# Changing a minibinder for a SnoaL-like protein

The target is a SnoaL-like domain-containing protein from Bacteroidota.

Target sequence: MKTIKILLLGCMLLFTVQANAQDASAKLIKLMDEAATAWNKGDLDGYMALYSPKATMMMTTGRSGLASIRDLYVKYYFEDGKNKQDLNYTNYEVTMLGKDNALLTGVFILKANDKLKERKGTFSVIFTREKDGWKILHDHSG

Starting binder: MPRLTRRQRRAVRRALRNAPNSPAFQALRRAARRLARRRGPRIARYARQMAVLLLAGFSSKELREAFGKDFYDEYADDVQDLIEAMLFGV

Predicted starting complex, target first:
């Protein structure tokens, strides 16, 4: 009787941990897809809402802060207040780093159009849970 | 032949002075060599000038005036590759 109860409790704990990880993964993927939707409407503020105020991005000069990230997007990925190419994310993989942090990796695709070729690469982001929800703390694209 | 303003020529010259000491410029140089193999050395030189000018804060409109709209638009994608090399080291 004790052995069966211990086994059942262990199975329920394992199932609960798996379900919570899957829920968090689905939520983070949805956030990425919503950010891409904002980008595709030319809404850089909507896209940038996913970043923590403390966010950094890896550049050749090292880790750069939120204002530099925004400036990069405005100068080189937007023109006349509109995105130069439509963005899609795919091949998501999520690894929880405890319950309040996650590694999310994937492939970004900037779609070809009449002026620019398809641009494609891999990326990694660290998500952290903040008061207002999950936010990107660090971004590195390849 | 592009017609750069004095400010634009100074910006290009300043960038060349910084190249030996900058990982960003080393990445730009590697990407420009790849471009020269695809497009030839003349196109790679002009694309590098356009990338440097955009990174120095000149607008796409100013570059279209300096290089011509058709030339700028034809190589805009190659210029973007050079910018990304300098920013991200790719």
């Amino acid at each position: 009787m004790k052995t069966i109860k211990i086994l059942l409790l262990g199975c329920m704990l394992l199932f609960t941990v798996q379900a919570n990880a899957q829920d968090a993964s689905a939520k983070l993927i949805k956030l990425m897809d919503e950010a891409a939707t904002a980008w595709n409407k030319g809404d850089l503020d909507g896209y940038m809402a996913l970043y923590s105020p403390k966010a950094t991005m890896m550049m050749t000069t090292g880790r750069s802060g939120l204002a530099s990230i925004r400036d990069l997007y405005v100068k080189y990925y937007f023109e006349d207040g509109k995105n130069k190419q439509d963005l899609n994310y795919t091949n998501y993989e999520v690894t929880m780093l405890g319950k309040d942090n996650a590694l999310l990796t994937g492939v970004f695709i900037l779609k070809a159009n009449d002026k620019l070729k398809e641009r494609k690469g891999t990326f990694s982001v660290i998500f952290t849970r903040e008061k207002d929800g999950w936010k990107i703390l660090h971004d590195h694209s390849g | 032949m592009p017609r750069l303003t004095r400010r634009q020529r100074r910006a290009v010259r300043r960038a060349l002075r910084n190249a030996p000491n900058s990982p960003a410029f080393q990445a730009l140089r590697r990407a420009a060599r790849r471009l020269a193999r695809r497009r030839g050395p003349r196109i790679a030189r002009y694309a590098r000038q356009m990338a440097v000018l955009l990174l120095a804060g000149f607008s796409s409109k100013e570059l279209r005036e300096a290089f011509g709209k058709d030339f700028y638009d034809e190589y805009a994608d190659d210029v973007q590759d050079l910018i990304e090399a300098m920013l991200f080291g790719v």

All structures and changes in binding described here are computer predictions, with no laboratory measurement behind them.

## Helix 5 and its neighbours

Round 1: What does p.Asp77Glu + p.Asp81Pro do in the binder's helix 5?

Result: The modelled interaction gets much weaker, so the starting design remains the baseline, the best design so far on which each round builds. Both binder aspartates originally form salt bridges with target Lys117 and Arg119. The variant cannot be placed reliably on the target. Glutamate keeps the charge, whereas proline removes it and tends to break helices, making proline the likelier cause.

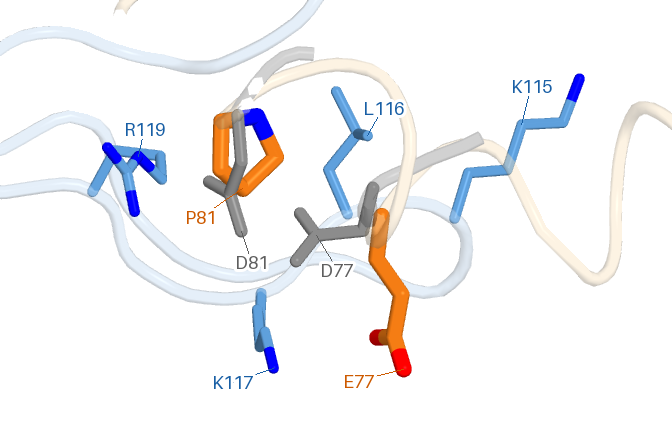
The sites of p.Asp77Glu + p.Asp81Pro with target Lys117 and Arg119, showing old side chains in gray, new ones in orange and target residues in blue. These views use one predicted model apiece and draw its polar contacts as dashes; the text counts only contacts that most of the models share.

Round 2: What follows from p.Leu55Phe + p.Leu87Phe, in helices 3 and 5?

Result: The modelled interaction is about as strong as before, and the baseline stays. Binder Phe87 keeps leucine's contacts with target Thr60, Leu72 and Tyr76 and adds Met59. However, binder Phe55 only grazes target Tyr76, where leucine rested against it, and binder Asp77 loses its salt bridge to target Lys117. Gains and losses may cancel.

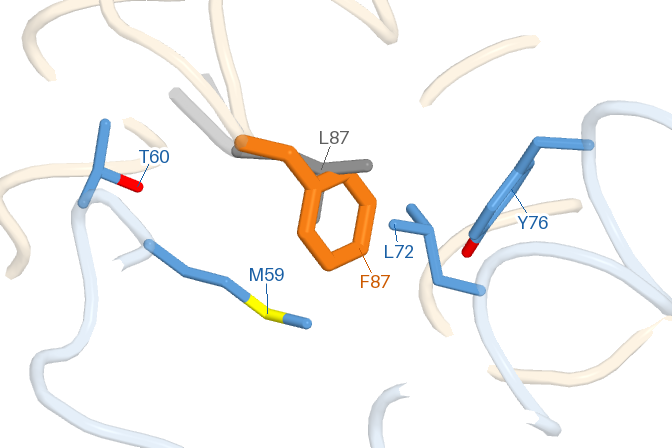
The change p.Leu87Phe with target Met59, Thr60, Leu72 and Tyr76.

Round 3: How does helix 5 respond to p.Glu84Ala + p.Leu87Glu?

Result: A far weaker modelled interaction rules this pair out. Binder Ala84 gives up glutamate's salt bridge to target Arg119 and hydrogen bond to target Tyr77. Binder Glu87 bonds to that tyrosine instead, but sets a charge against nonpolar target Leu72. Both costs plausibly outweigh the contacts gained in binder helices 3 and 4.

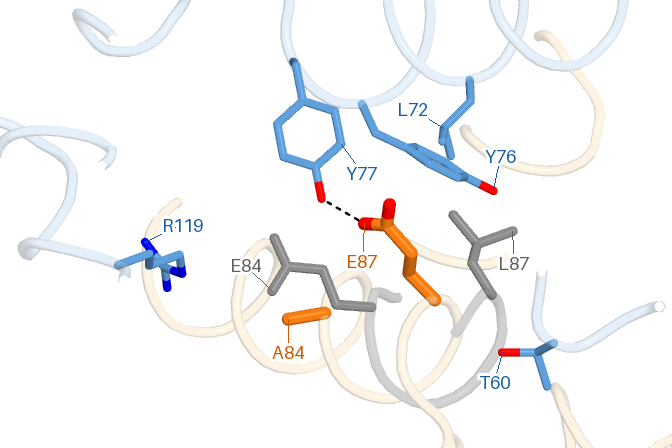
The changes p.Glu84Ala + p.Leu87Glu with target Leu72, Tyr77 and Arg119.

Round 4: What happens with p.Asp77Ser + p.Met86Phe, also in helix 5?

Result: The modelled interaction gets stronger, and both changes enter the baseline. Binder Ser77 loses aspartate's salt bridges but still lies against target Lys117 and hydrogen-bonds to its backbone. Binder Phe86 keeps methionine's backbone bond to target Thr60. A charge at binder position 77 thus seems dispensable, though these contacts do not explain the gain.

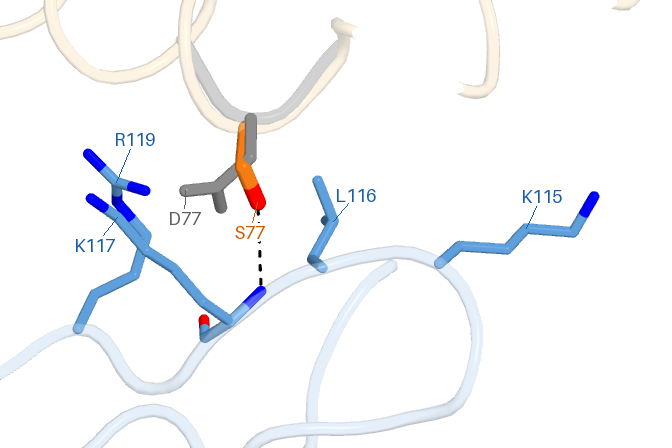
The change p.Asp77Ser with target Leu116, Lys117 and Arg119.

Round 5: What comes of putting two leucines into helix 5 with p.Ala76Leu + p.Ile83Leu?

Result: The pair weakens the modelled interaction and is dropped. Binder Leu76 rests against target Leu116, which alanine only brushed, and binder Leu83 meets target Tyr76 as isoleucine did. Elsewhere, binder Ser60 loses its hydrogen bond to target Glu79, perhaps because the new shapes shift the binder.

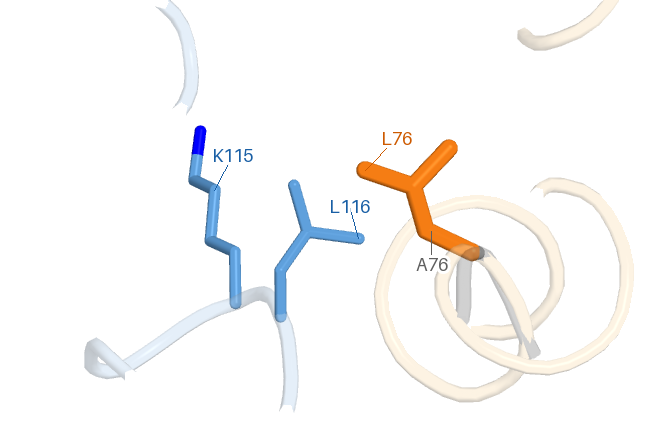
The change p.Ala76Leu with target Lys115 and Leu116.

Round 6: What is the effect of p.Asp81Ile + p.Phe88Ile + p.Gly89Val, in helix 5 and the loop after it?

Result: The modelled interaction weakens sharply, leaving the baseline in place. The changes remove the binder acid that pairs with target Lys117 and Arg119 and the ring that covers target Met57 and Leu72. They also enlarge a glycine near target Thr60. With no dependable bound structure for the variant, the new contacts are unknown.

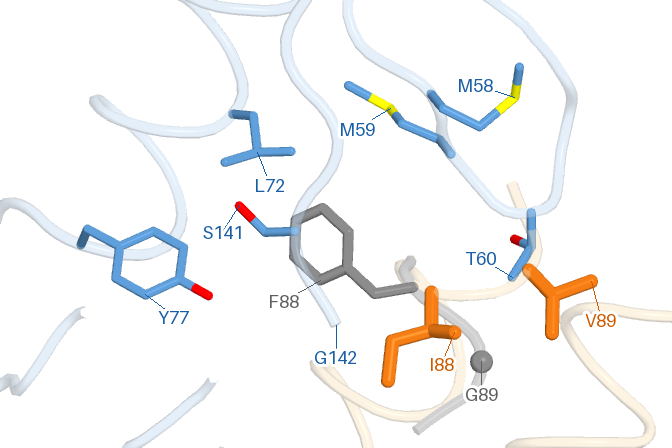
The changes p.Phe88Ile + p.Gly89Val, overlaid on the earlier design's pose, with target Met59, Thr60 and Leu72.

Round 7: How does p.Arg64Lys + p.Ser77Val fare in helices 4 and 5?

Result: It makes the modelled interaction much weaker and is not kept. Binder Lys64, though still positive, hardly reaches target Glu79, arginine's salt bridge partner, and binder Ser60 also lets go of that glutamate. Binder Val77 touches target Leu116 and Lys117 but has no hydroxyl to make serine's hydrogen bond. The lost polar links probably matter more than the added packing.

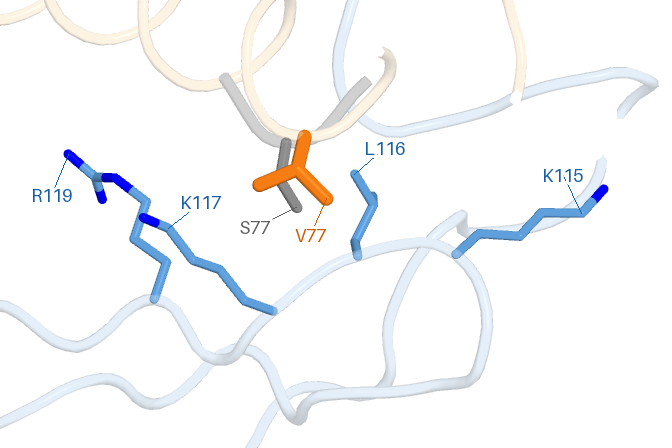
The change p.Ser77Val with target Leu116 and Lys117.

Round 8: What do the charges of p.Leu54Arg + p.Ile83Glu + p.Leu87Lys do in helices 3 and 5?

Result: The modelled interaction becomes far weaker, and the baseline holds. Binder Leu54 merely skimmed target Tyr76; its replacement bonds to the backbone of target Lys75 but approaches the like charge of target Lys84. Binder Glu83 and Lys87 still lie against target Tyr76, where charges probably fit poorly. Binder Ser60 and Gln80 also lose hydrogen bonds, to target Glu79 and Lys84 respectively.

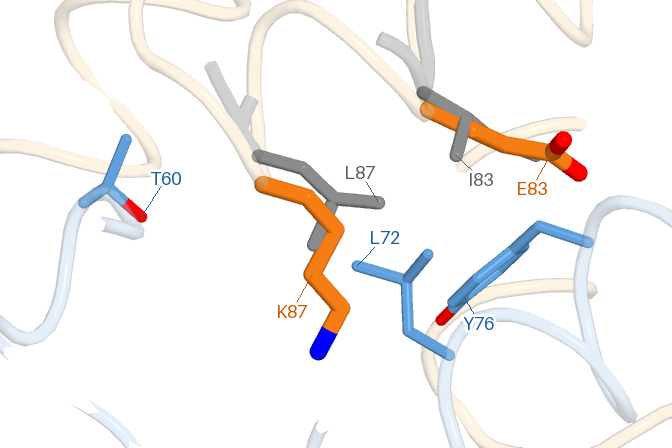
The changes p.Ile83Glu + p.Leu87Lys with target Thr60, Leu72 and Tyr76.

## The amino-terminal region and the far end of the chain

Round 9: What does p.Arg3Lys + p.Asn18Glu + p.Ala24Glu do in the opening loop and helices 1 and 2?

Result: The modelled interaction is essentially unchanged, so none is carried forward. Binder positions 3 and 18 have no lasting target contact before or after. Binder Glu24 lies against target Thr61, whereas alanine only grazed target Thr60, yet the set brings no net benefit.

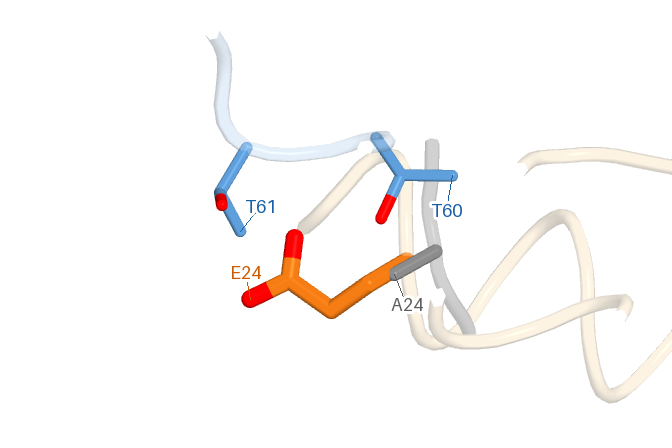
The change p.Ala24Glu with target Thr60 and Thr61.

Round 10: How does helix 5 take p.Asp81Glu + p.Phe88Tyr?

Result: The modelled interaction is much weaker, and the pair is discarded. Glutamate lengthens the binder acid facing target Lys117 and Arg119, while tyrosine adds a hydroxyl to the ring against target Met57 and Leu72. The variant's placement is too uncertain to read, but at least one of these sites seems to need an exact fit.

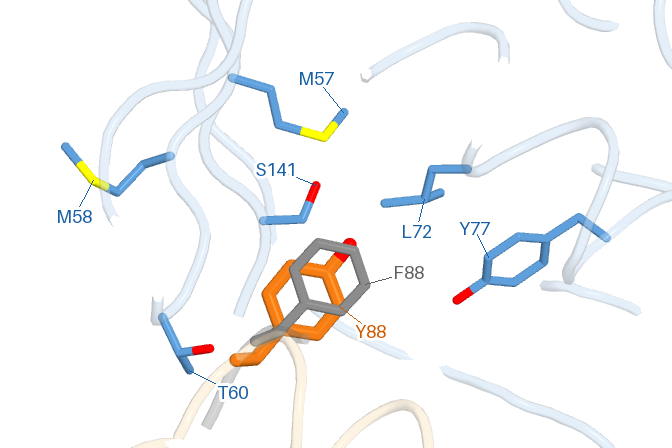
The change p.Phe88Tyr, superimposed on the earlier design's pose, with target Met57, Leu72 and Tyr77.

Round 11: What about p.Ala76Tyr + p.Phe86Asp + p.Leu87His, along the same helix?

Result: These greatly weaken the modelled interaction and are left out. In the baseline, binder Ala76 sits near target Leu116, binder Phe86 and Leu87 bond through their backbones to target Thr60, and the leucine nestles against target Leu72 and Tyr76. No trustworthy arrangement emerges for the variant. Making the helix end polar may spoil its fit, though the bulky new tyrosine could contribute.

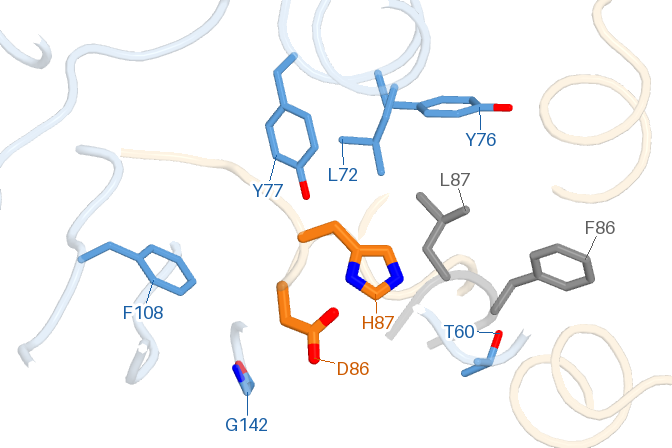
The changes p.Phe86Asp + p.Leu87His, laid over the earlier design's pose, with target Thr60, Leu72 and Tyr76.

Round 12: Where does p.Asp81Trp + p.Val90Gln, in helix 5 and at the chain's tip, lead?

Result: The modelled interaction again gets far weaker, and the baseline stands. A large neutral ring replaces the binder acid paired with target Lys117 and Arg119, and a polar side chain replaces the valine against target Gly142. The new contacts cannot be assigned with confidence. Losing the salt bridges is a plausible cause, though it is not tested separately.

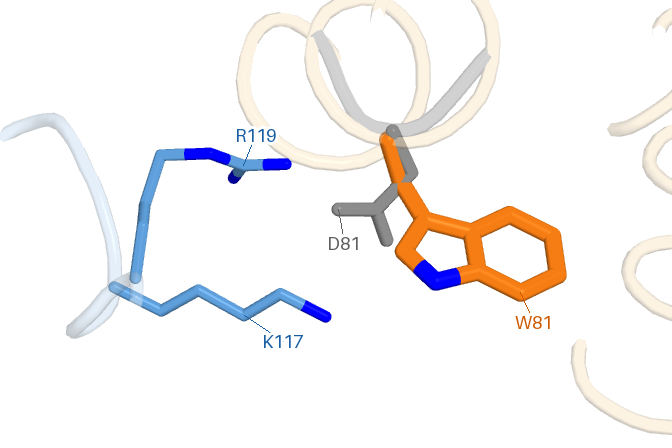
The change p.Asp81Trp, overlaid on the earlier design's pose, with target Lys117 and Arg119.

Round 13: What follows from p.Leu16Arg + p.Asn21Gly + p.Ala24Glu, spanning helices 1 and 2?

Result: The modelled interaction strengthens, and all three join the baseline. Binder Glu24 rests against target Thr60 and Thr61, while binder positions 16 and 21 still make no steady target contact. The backbones of binder Phe88 and Gly89 gain bonds to target Thr60, and that of binder Ser77 to target Arg119, although some helix 5 packing is lost. Since p.Ala24Glu also appears in round 9 without a gain, its companions seem to matter, perhaps by adjusting the binder's shape.

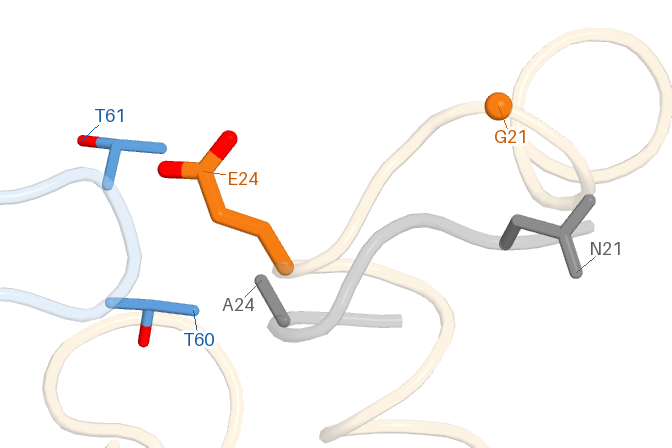
The changes p.Asn21Gly + p.Ala24Glu with target Thr60 and Thr61.

## The loop between helices 3 and 4, and surrounding helices

Round 14: What happens with p.Arg45Pro + p.Phe58Leu, in helix 3 and the following loop?

Result: A stronger modelled interaction makes this the new baseline. Binder position 45 remains without a steady target contact. Binder Leu58, unlike the phenylalanine, bonds through its backbone to target Tyr76, and binder Gly57 and Ser59 engage target Lys75. Binder Leu54 takes over from Leu55 against target Tyr76, while binder Ser60 releases target Glu79. The loop appears to settle differently, and either change could be responsible.

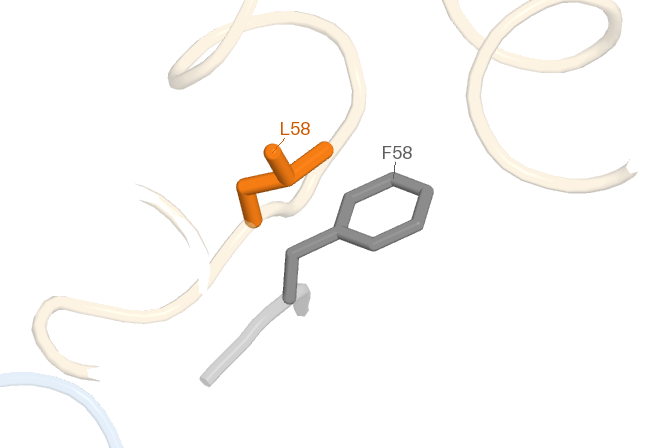
The change p.Phe58Leu, with the old binder laid onto the new pose and no target residue near enough to draw.

Round 15: How does p.Gly57Ser + p.Glu84Gln, in that loop and helix 5, compare?

Result: The modelled interaction gets weaker, so neither is adopted. Binder Ser57 preserves glycine's backbone bond to target Lys75. Binder Gln84 trades the salt bridge with target Arg119 for a hydrogen bond and loses the bond to target Tyr77, suggesting that the negative charge is useful. Binder Lys61 also stops resting against target Glu79.

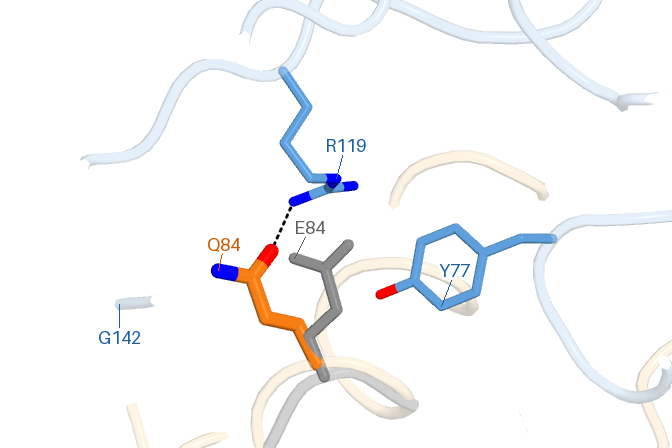
The change p.Glu84Gln with target Tyr77, Arg119 and Gly142.

Round 16: What does p.Gly57Leu + p.Glu84Asp + p.Leu87Gln do in the same regions?

Result: The modelled interaction comes out much weaker, and the baseline is retained. The variant finds no convincing position on the target, so explanations are tentative. Leucine may restrict the binder loop beside target Lys75, aspartate may fall short of target Tyr77 and Arg119, and glutamine may be too polar for target Leu72 and Tyr76.

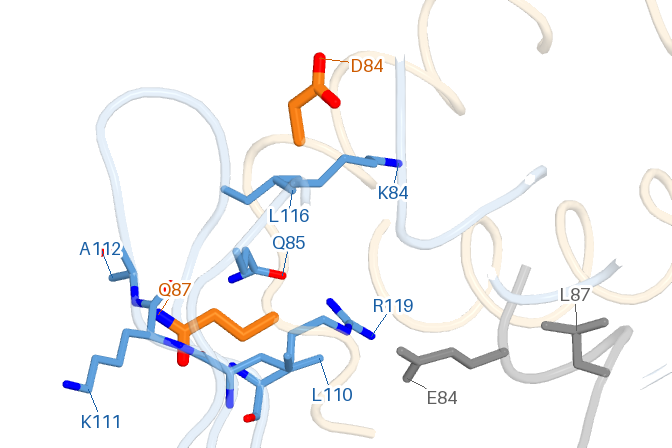
The changes p.Glu84Asp + p.Leu87Gln, superimposed on the earlier design's pose, with target Lys84, Leu116 and Arg119.

Round 17: What is the effect of p.Glu24Leu + p.Ser60Asp, in helices 2 and 4?

Result: The pair leaves the modelled interaction far weaker and is set aside. Binder Leu24 keeps glutamate's packing against target Thr61 but not Thr60. Binder Asp60 turns serine's hydrogen bond with target Lys84 into a salt bridge, yet loses the side-chain bond to target Lys75's backbone and sits close to negative target Glu79. That repulsion may contribute, and a salt bridge gained between binder Asp81 and target Lys117 does not compensate.

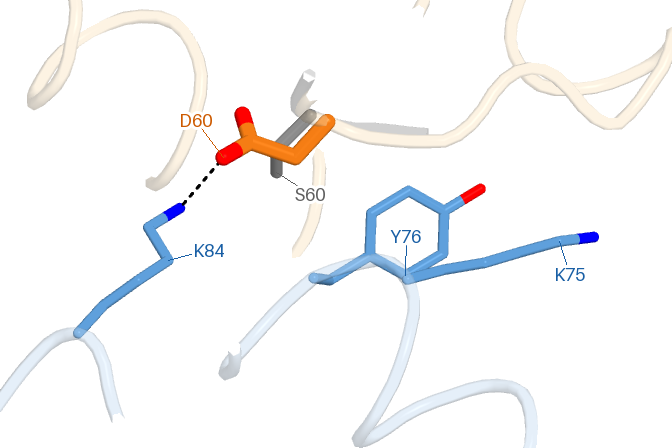
The change p.Ser60Asp with target Lys75, Tyr76 and Lys84.

Round 18: What comes of p.Glu24Thr + p.Ser77Gln, in helices 2 and 5?

Result: The modelled interaction weakens, and the baseline stays. Binder Thr24 adds hydrogen bonding to target Thr60, and binder Gln77 keeps serine's contacts with target Lys117. The cost may lie elsewhere, since salt bridges disappear between binder Asp81 and target Arg119 and between binder Lys61 and target Asp80.

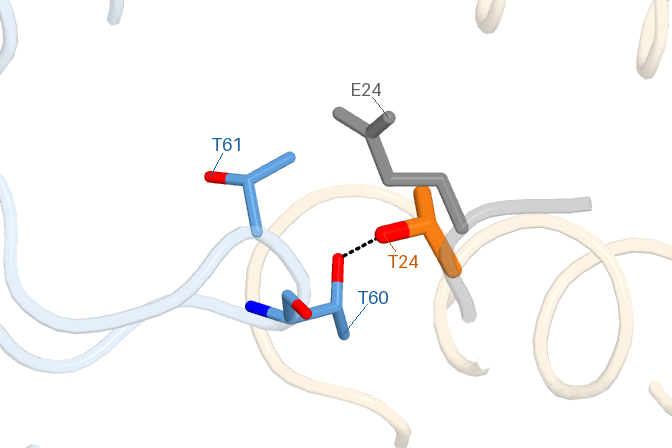
The change p.Glu24Thr with target Thr60 and Thr61.

## The whole interface

The best design comes from round 14, and its modelled interaction is far stronger than the starting design's, with a confidently predicted interface. It carries p.Leu16Arg + p.Asn21Gly + p.Ala24Glu + p.Arg45Pro + p.Phe58Leu + p.Asp77Ser + p.Met86Phe.

Final binder: MPRLTRRQRRAVRRARRNAPGSPEFQALRRAARRLARRRGPRIAPYARQMAVLLLAGLSSKELREAFGKDFYDEYASDVQDLIEAFLFGV

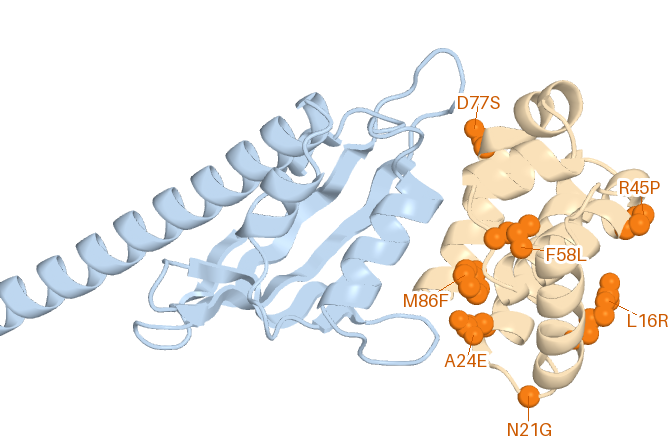
The whole final complex, with the target pale blue, the binder pale orange and side chains that differ from the start as orange spheres.

What does this target want from a binder? Every round combines changes, so preferences at single positions are inferences.

The predictions favor a helix 5 that pairs acidic and nonpolar side chains with separate target patches. Binder Asp81 and Glu84 meet the positive charge of target Arg119, while binder Ile83, Phe86, Leu87 and Phe88 cover target Met57, Leu72 and Tyr76. The backbone at the helix end bonds to target Thr60, and a small polar serine at binder position 77 suits the backbone of target Lys117.

Around that helix, they favor binder Glu24 against target Thr60 and Thr61, and a binder loop with Gly57 and Leu58 running along target Lys75 and Tyr76. Near acidic target Glu79 and Asp80, the favored binder residues are neutral Ser60 and positive Lys61 and Arg64.

The predictions argue against replacing binder Asp81 or Phe88, even with close relatives, and against shortening or neutralizing binder Glu84. They also disfavor polar or charged side chains at binder position 87 and an acid at binder position 60. Several variants add contacts and still weaken the modelled interaction, so each new contact needs weighing against what is lost across the interface.